# Editing a nanobody against a TNase-like domain-containing protein

Target, a TNase-like domain-containing protein: MYKYKAKLIRVIDGDTIDVMVDLGFDTWVKKRVRLAHIDAYECRTRNKAHKKKGLAAKARLEEVLKEGEEFTLTSLGVGKYGRCIGEVQLSKRYIRNDKYHGKSINEMLVKEGHAKRI

Starting nanobody, numbered sequentially along its chain: QVQLQESGGGLVQAGGSLRLSCAASGRTSSIVIIAWFRQTPGKEREFVAAIGWGDGMLLYADSVKGRLTISRGNAKNTVSLQMNVLKPDDTAVYYCAAVAYIRGKDYNYWGQGTQVTVSS

This is the structural model for those sequences.
């Protein structure tokens, strides 16, 4: 398990994001990340209730992960389609909130009802 | 404290394949990432691909995605770069590089490079 500096490129859905990973050597590389241990509803589904929940999860991620803001990505391994299976740490402004101290965005999404733990 | 040795370079025709290897020695347990870079004369070194030493995370430059594959090699402490459907633009010196984390600091190590030449 290894930690990388990363920045958000975009949120794909409630459990999938595209990021730039700092590799060192003054090199940042794009990587798709699947948030570990959680499952959010799909944003692209014909089920209206599920779609609404998926869009809410996506919007929450977009609110918490600001473009250009650095965060810590903890890599747990490689998953389906070669995606990074990872945990994303909350920024300092959320860490000062005792509710989420030391917690990942993965855990925040579960706690707020946007994703199920798996 | 980490030594890197590349091998497998050479001359190949366009459309062909080549497999590069990087052997790491020394304090290999401190390695976090092994990467391949390449350089043509008059240009800056260009990132090609990287593999996380412990987590297996794979990263590729957009220009090589789908044609080049980085993996752990068959031999202990090795990394391979499989290069398929090679193009003249892939001609370069290929460098193996490592980031090691020692006592809270990142250290960079480079191999000597191996020449890959793709003829049209």
């Amino acid at each position: 398990m290894y930690k990388y500096k990363a920045k958000l490129i975009r949120v794909i859905d409630g459990d999938t994001i595209d990021v730039m990973v700092d590799l060192g050597f003054d090199t940042w590389v794009k990587k798709r990340v699947r948030l570990a241990h959680i499952d959010a509803y799909e944003c692209r589904t014909r089920n209206k209730a599920h779609k609404k929940k998926g869009l809410a999860a996506k919007a929450r991620l977009e609110e918490v992960l600001k473009e250009g803001e650095e965060f810590t990505l903890t890599s747990l391994g490689v998953g389906k389609y070669g995606r990074c299976i990872g945990e994303v740490q909350l920024s300092k402004r959320y860490i000062r909130n005792d509710k989420y101290h030391g917690k990942s965005i993965n855990e925040m999404l579960v706690k707020e009802g946007h994703a199920k733990r798996i | 404290q980490v030594q890197l040795q590349e091998s497998g370079g050479g001359l190949v025709q366009a459309g062909g394949s080549l497999r590069l290897s990087c052997a790491a020695s020394g304090r290999t347990s401190s390695i976090v990432i092994i990467a391949w870079f390449r350089q043509t004369p008059g240009k800056e070194r260009e990132f090609v691909a990287a593999i996380g030493w412990g987590d297996g995370m794979l990263l590729y430059a957009d220009s090589v995605k789908g044609r080049l594959t980085i993996s752990r090699g068959n031999a202990k402490n090795t990394v391979s770069l499989q290069m398929n459907v090679l193009k003249p633009d892939d001609t370069a010196v290929y460098y193996c590089a490592a980031v090691a984390y020692i006592r809270g600091k990142d250290y960079n190590y480079w191999g000597q490079g191996t020449q890959v030449t793709v003829s049209s």

All structures and binding changes here are computed predictions, and none has been confirmed by measurement.

## Design 1: G54R and N108Y

Q: Judge the G54R/N108Y variant: does predicted binding drop from that of the starting nanobody?

A: No, it climbs. In the binder's CDR2, Gly54 has no stable contact, whereas Arg54 reaches target Tyr2. In CDR3, Tyr108 keeps the asparagine's contact with target Phe25 and adds Gly24. Either larger side chain may help by covering more surface. Both edits enter the baseline, the best design so far.

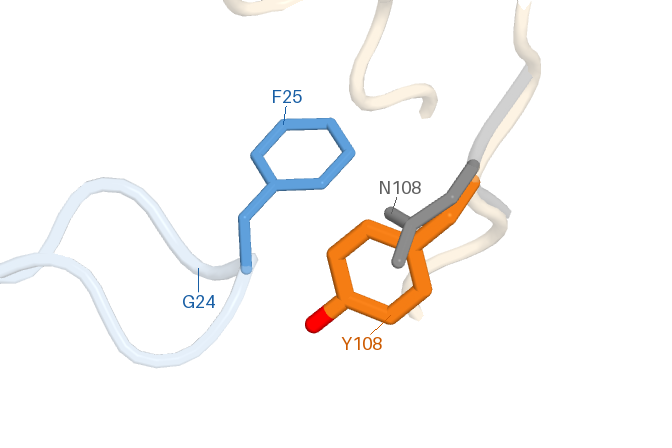
N108Y beside target Gly24 and Phe25, with the old side chain gray, the new one orange and target residues blue. Throughout, dashed lines are the polar contacts of just the one model drawn; only those that persist from model to model count as bonds in the text.

## Design 2: S30R and R54S

Q: Does the S30R/R54S variant represent an improvement in predicted binding?

A: No, a regression. Binder position 30, in CDR1, makes no lasting contact as serine or arginine. Ser54 only grazes target Met1 and Tyr2, and binder Asp55 also loses touch with Tyr2. Reduced coverage of that ring is a plausible cause.

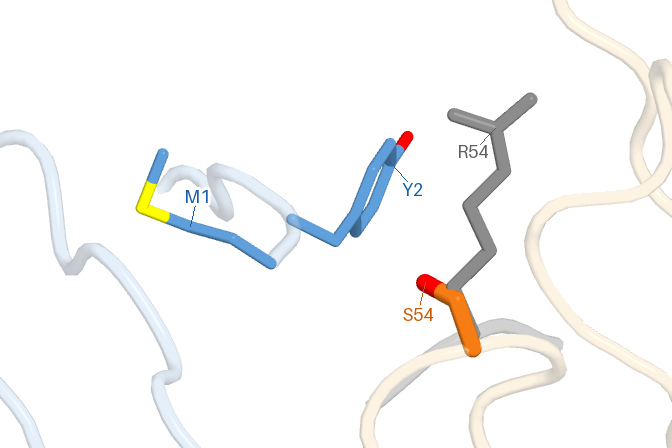
R54S near target Met1 and Tyr2.

## Design 3: V32R and V99R

Q: Should I expect V32R with V99R to boost binding?

A: Yes, a boost is predicted. Binder position 32, in CDR1, meets target Tyr2 either way. In CDR3, Val99 touches only target Phe25, while Arg99 also lies along Leu23 and Gly24 and hydrogen-bonds to the backbone of Asp22 and Leu23. A long hydrogen-bond donor seems to suit these backbone oxygens, though Arg32 may contribute too. Both edits join the baseline.

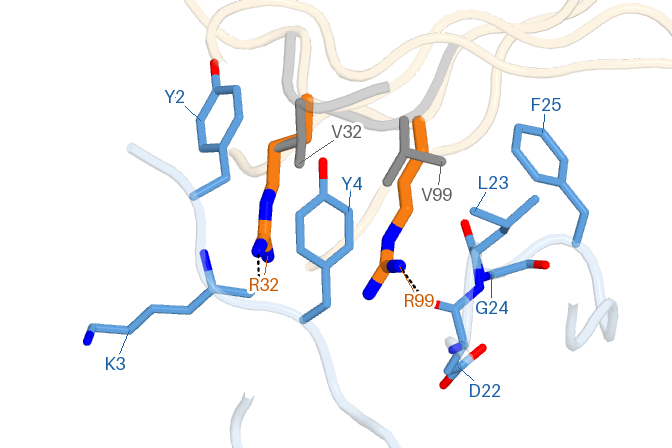
V99R and V32R with target Tyr2 to Tyr4 and Asp22 to Phe25.

## Design 4: G52Q and R99Y

Q: Suppose G52Q and R99Y were present. Would the nanobody be a poorer predicted binder?

A: Yes, a much poorer one. Binder Tyr99 retains target Phe25 but gives up the arginine's backbone hydrogen bonds. In CDR2, Gly52 skims target Tyr4, and Gln52 merely skims Tyr2 as well. Binder Asp55 loses its hydrogen bond to Tyr4, so the damage may involve both loops.

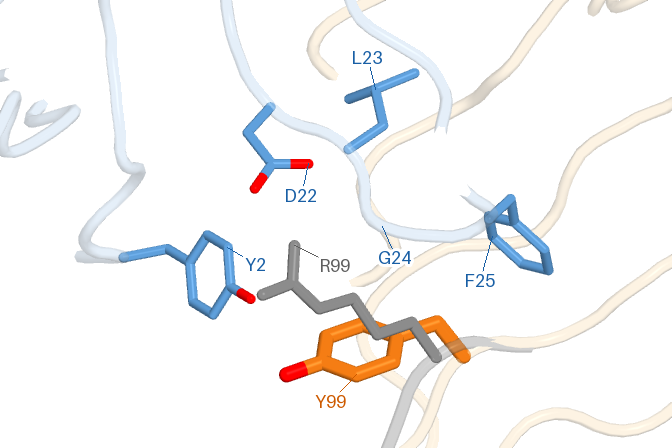
R99Y with target Tyr2 and Asp22 to Phe25.

## Design 5: R32V and Y108D

Q: Tell me if R32V with Y108D compromises predicted binding.

A: Yes, severely. The variant cannot be placed reliably on the target, so its contacts are unknown. In the baseline, Arg32 meets target Tyr2, and Tyr108 covers target Gly24 and Phe25. A small charged aspartate is plausibly a poor substitute for a ring beside Phe25.

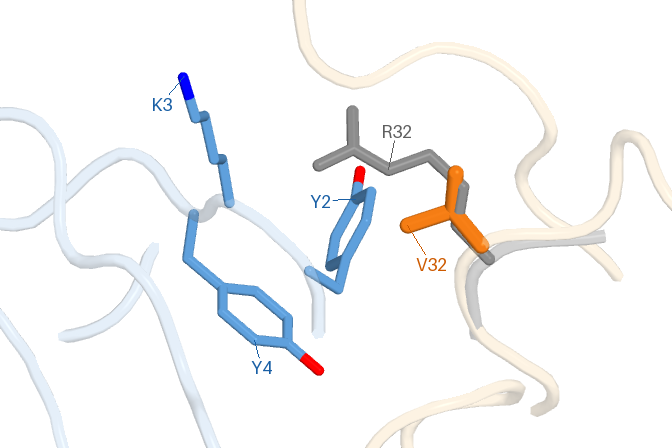
R32V near target Tyr2, Lys3 and Tyr4.

## Design 6: A35Q and R99F

Q: Should the A35Q/R99F variant be considered a predicted downgrade from the baseline?

A: Yes, a large downgrade. No trustworthy bound arrangement emerges to explain it. Phenylalanine cannot make the side-chain hydrogen bonds of binder Arg99, and glutamine may crowd the spot where CDR1's Ala35 lightly touches target Phe25.

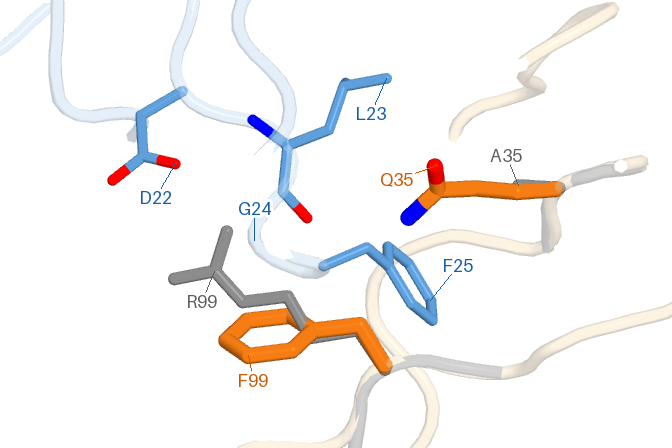
R99F and A35Q laid onto the baseline's pose, with target Asp22 to Phe25.

## Design 7: I31L, D55L and A97I

Q: Judge the I31L/D55L/A97I variant: does predicted binding drop?

A: Yes, it drops sharply. In CDR2, Asp55 hydrogen-bonds to target Tyr4 and Ser75. Leucine cannot, and settles against target Met1 and Leu76 instead. In CDR1, Leu31 loses the isoleucine's backbone hydrogen bond to target Tyr2. CDR3's Ile97 still meets target Phe25, but binder Trp110 no longer does. Lost polar bonds and added bulk could both matter.

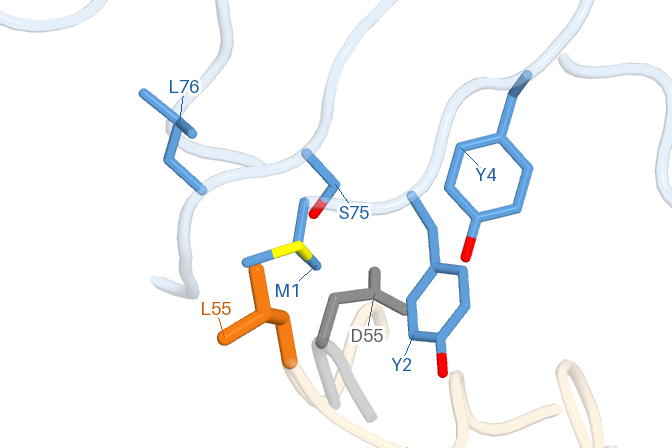
D55L among target Met1, Tyr2, Tyr4, Ser75 and Leu76.

## Design 8: D55F and Y108L

Q: Does the D55F/Y108L variant represent an improvement in modelled binding?

A: No, a large regression. Binder Phe55 only brushes target Tyr2, Ser75 and Leu76, with none of the aspartate's hydrogen bonds. Binder Leu108 keeps target Phe25 but loses Gly24. The hydroxyls facing position 55 appear to prefer a polar partner, although neither edit is tested alone.

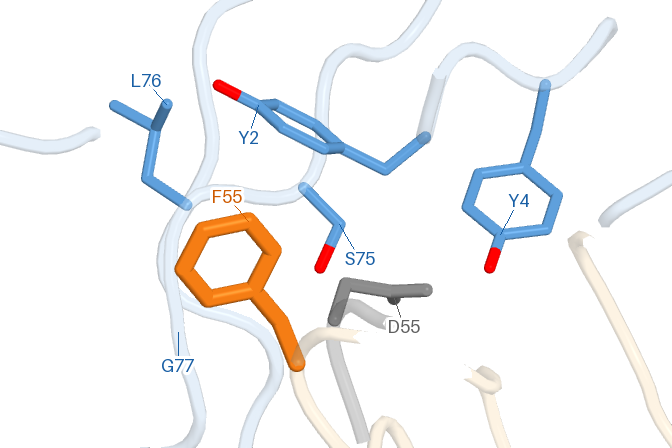
D55F with target Tyr2, Tyr4 and Ser75 to Gly77.

## Design 9: R99Y and Y108F

Q: Should I expect R99Y with Y108F to boost binding?

A: No, expect a decline. Binder Phe108 covers target Gly24 and Phe25 as tyrosine does. Binder Tyr99 again reaches only Phe25, leaving the backbone of target Asp22 and Leu23 without its partner. The contacts point toward position 99, but the missing hydroxyl at 108 could also have an effect.

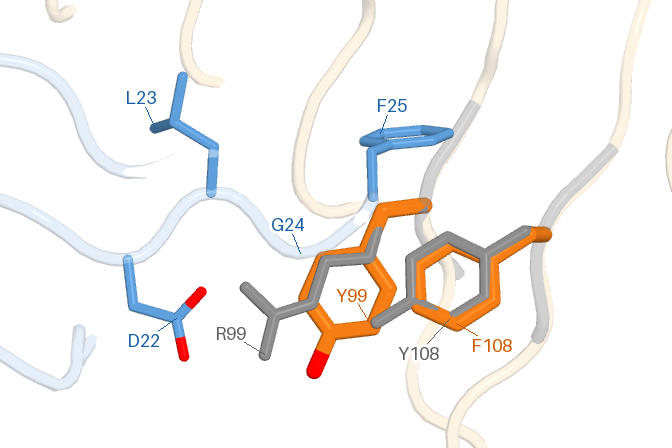
R99Y and Y108F beside target Asp22 to Phe25.

## Design 10: R32M, D55E and G56N

Q: Suppose R32M, D55E and G56N were present. Would the nanobody be a poorer predicted binder?

A: No, about as good as before. Binder Glu55 keeps the hydrogen bond to target Tyr4 and touches Ser75 without bonding to it, suggesting that a longer acid can serve. Binder Met32 retains target Tyr2 and adds Tyr4, while CDR2's Asn56, like glycine, hardly reaches target Val78. The baseline stays unchanged.

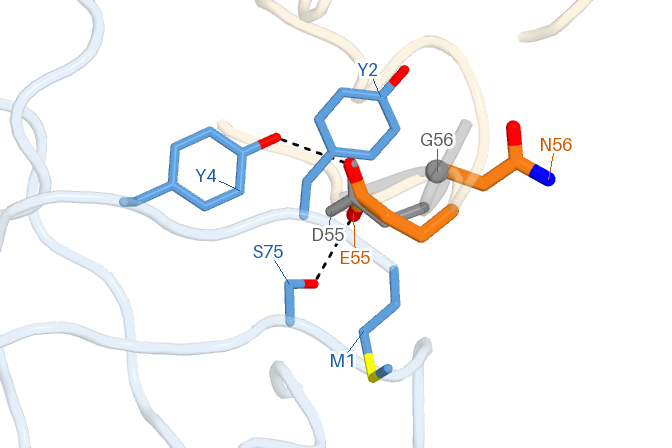
D55E and G56N with target Met1, Tyr2, Tyr4 and Ser75.

## Design 11: M57E and Y108W

Q: Tell me if M57E with Y108W compromises binding.

A: Yes, predicted binding is badly compromised. The modelled complex is too uncertain to supply new contacts. In the baseline, CDR2's Met57 nestles among target Tyr4, Lys31 and Cys84, where burying a charge may be costly despite the lysine. Tryptophan at 108 may also fit poorly against target Gly24 and Phe25.

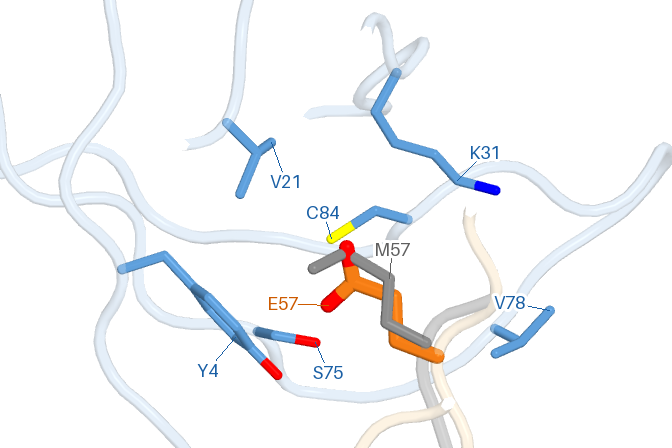
M57E laid onto the baseline's pose, with target residues including Tyr4, Lys31 and Cys84.

## Design 12: I34M, D106N and Y107Q

Q: Should the I34M/D106N/Y107Q variant be considered a predicted downgrade from the baseline?

A: No, an upgrade. The edited residues explain little directly: CDR1 position 34 and CDR3 position 107 make no stable contact before or after, and Asn106 gains only a faint touch on target Tyr2. Elsewhere in the binder, Ile33 now contacts Tyr2, and Arg99 hydrogen-bonds to it while releasing target Asp22 and Gly24. The loops may have settled differently. All three edits join the baseline.

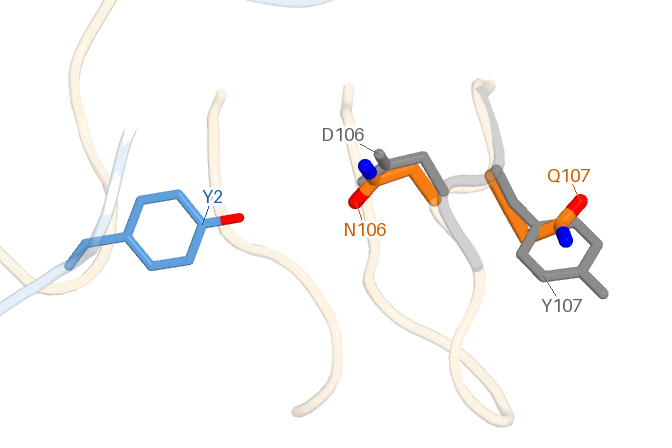
D106N and Y107Q near target Tyr2.

## Design 13: I33V and Y108K

Q: Judge the I33V/Y108K variant: does predicted binding drop?

A: Yes, it drops. CDR1's Ile33 spans target Tyr2, Tyr4 and Leu23, whereas the shorter valine scarcely reaches Tyr4. Binder Lys108 keeps target Phe25 but loses Gly24, and binder Arg99 loses its bond to Tyr2. Looser packing at either edited site could account for the decline.

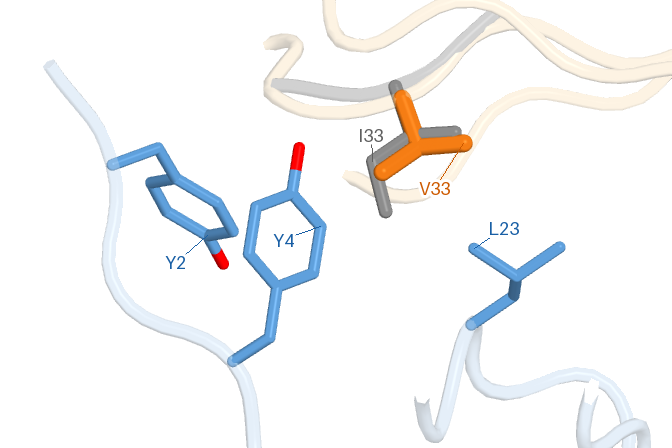
I33V with target Tyr2, Tyr4 and Leu23.

## Design 14: I33R and G56D

Q: Does the I33R/G56D variant represent an improvement in predicted binding?

A: No, a regression. Binder Arg33 gains hydrogen bonds to the backbone of target Lys3, Asp22 and Leu23, but both it and binder Arg99 lose their hold on target Tyr2. Binder position 56 still only grazes target Val78. The new bonds may not repay the cost of burying a charge where isoleucine fits.

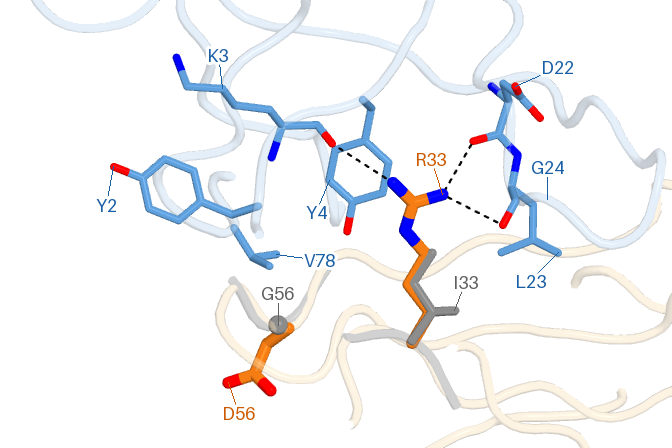
I33R and G56D with target Tyr2 to Tyr4, Asp22 to Gly24 and Val78.

## Design 15: G56I, R99K and N106H

Q: Should I expect G56I, R99K and N106H to boost binding?

A: No, expect essentially no change. Binder Lys99 preserves the arginine's hydrogen bonds to target Tyr2 and the Leu23 backbone. Binder Ile56 rests against target Gly77 and Val78 and makes a backbone hydrogen bond to Ser75, while binder His106 bonds to Tyr2. These gains may be offset as binder Asp55 loses its Ser75 bond and its contacts with target Met1 and Tyr2. The edits are not kept.

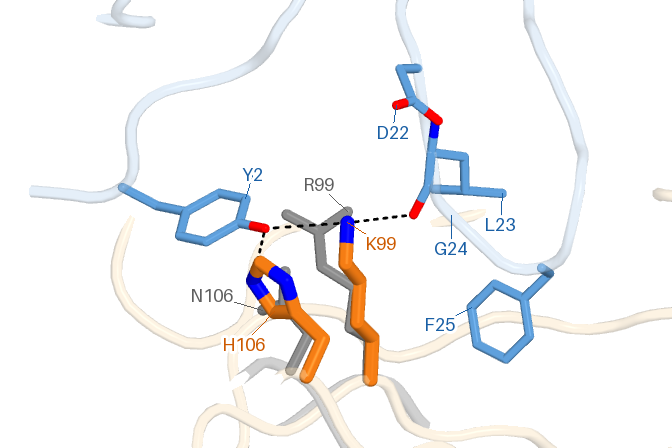
R99K and N106H with target Tyr2 and Asp22 to Phe25.

## Design 16: D55S and L59E

Q: Suppose D55S and L59E were present. Would the nanobody be a poorer predicted binder?

A: Yes, a far poorer one. Binder Ser55 loses the hydrogen bonds to target Tyr4 and Ser75, so polarity alone seems insufficient. In CDR2, Leu59 lies against target Val21, Val29 and Lys31. Glu59 keeps Val29 and forms a salt bridge with Lys31 but loses Val21, and the new charge pair does not rescue the design.

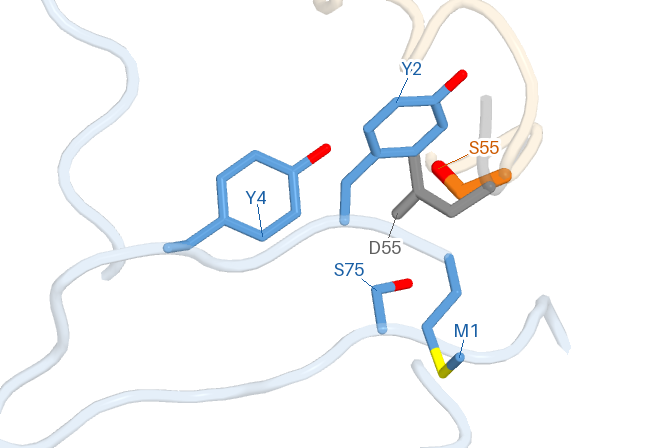
D55S with target Met1, Tyr2, Tyr4 and Ser75.

## Design 17: R32V, R54G and Y108D

Q: Tell me if R32V, R54G and Y108D compromise predicted binding.

A: Yes, greatly. Binder Val32 still touches target Tyr2, and binder Gly54 trades side-chain contact with that residue for a backbone hydrogen bond. Binder Asp108 touches target Phe25 and bonds to its backbone, but loses Gly24. These smaller residues probably bury less surface, and binder Ile33, Asp55 and Leu59 also shed contacts.

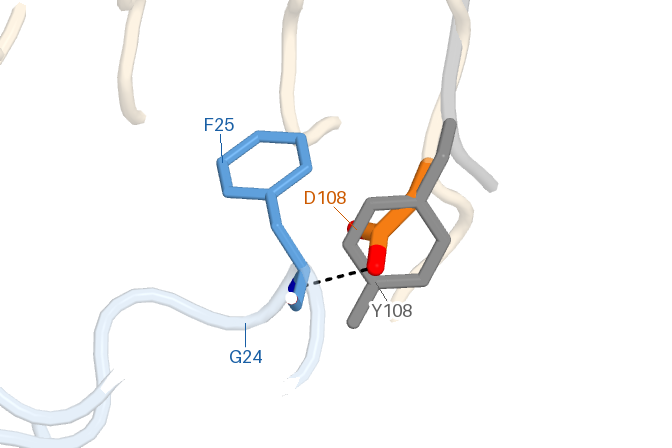
Y108D beside target Gly24 and Phe25.

## Design 18: R54F, D55L and M57I

Q: Should the R54F/D55L/M57I variant be considered a predicted downgrade from the baseline?

A: Yes, a steep downgrade. Binder Phe54 loses the arginine's contact with target Tyr2, and Leu55 forfeits the hydrogen bonds to target Tyr4 and Ser75. Branched Ile57 keeps target Tyr4 but misses Lys31 and Cys84. Hydrophobicity apparently cannot replace reach and hydrogen bonding in CDR2.

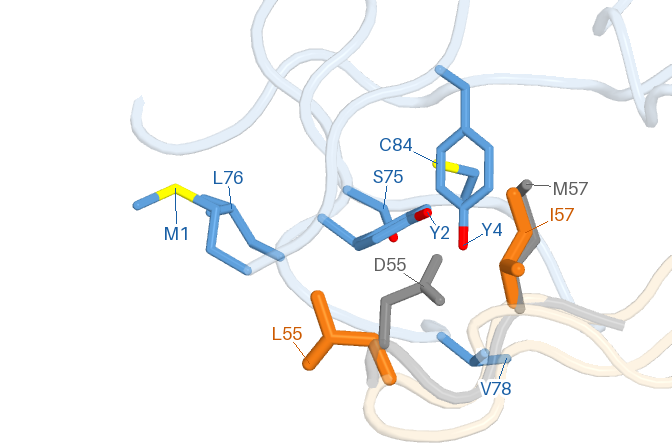
D55L and M57I with target residues including Tyr2, Tyr4, Ser75 and Cys84.

## The best design and what the target wants

Design 12 is the best overall, with predicted binding far better than the start. It carries V32R, I34M, G54R, V99R, D106N, Y107Q and N108Y.

Final sequence: QVQLQESGGGLVQAGGSLRLSCAASGRTSSIRIMAWFRQTPGKEREFVAAIGWRDGMLLYADSVKGRLTISRGNAKNTVSLQMNVLKPDDTAVYYCAARAYIRGKNQYYWGQGTQVTVSS

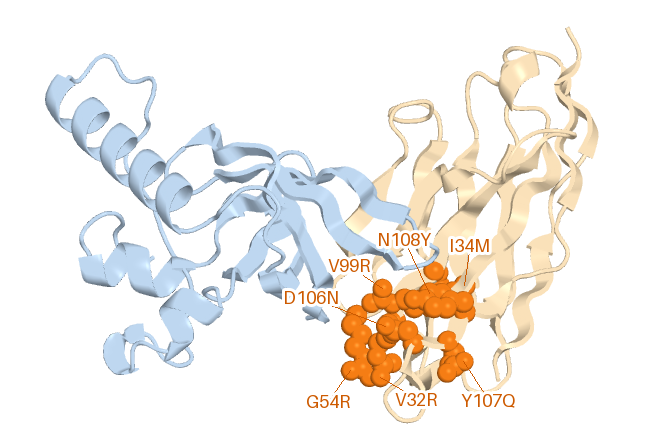
The whole final complex, with the target pale blue, the binder pale orange and side chains that differ from the start as orange spheres.

Because the edits always come in groups, the preferences of single positions are inferences. Around target Leu23, Gly24 and Phe25, the predictions favor a nonpolar cradle with a long, positively charged hydrogen-bond donor beside it. Binder Phe37, Ala97, Tyr108 and Trp110 surround Phe25, while arginine at 99, or possibly lysine, bonds to the Leu23 backbone and target Tyr2.

Around target Tyr2, Tyr4 and Ser75, they favor isoleucine at binder position 33, long side chains such as arginine at 32 and 54, and an acid at 55 that hydrogen-bonds to Tyr4. Binder Phe47, Met57 and Leu59 supply nonpolar contact with the target's strands, and the backbone of binder Leu58 bonds to target Lys31.

The predictions disfavor designs with an aromatic residue at 99, a nonpolar residue or serine at 55, a replacement for Tyr108, or a charge at 33, 57 or 59. Extra hydrogen bonds or a salt bridge bring no predicted gain in designs that give up this packing.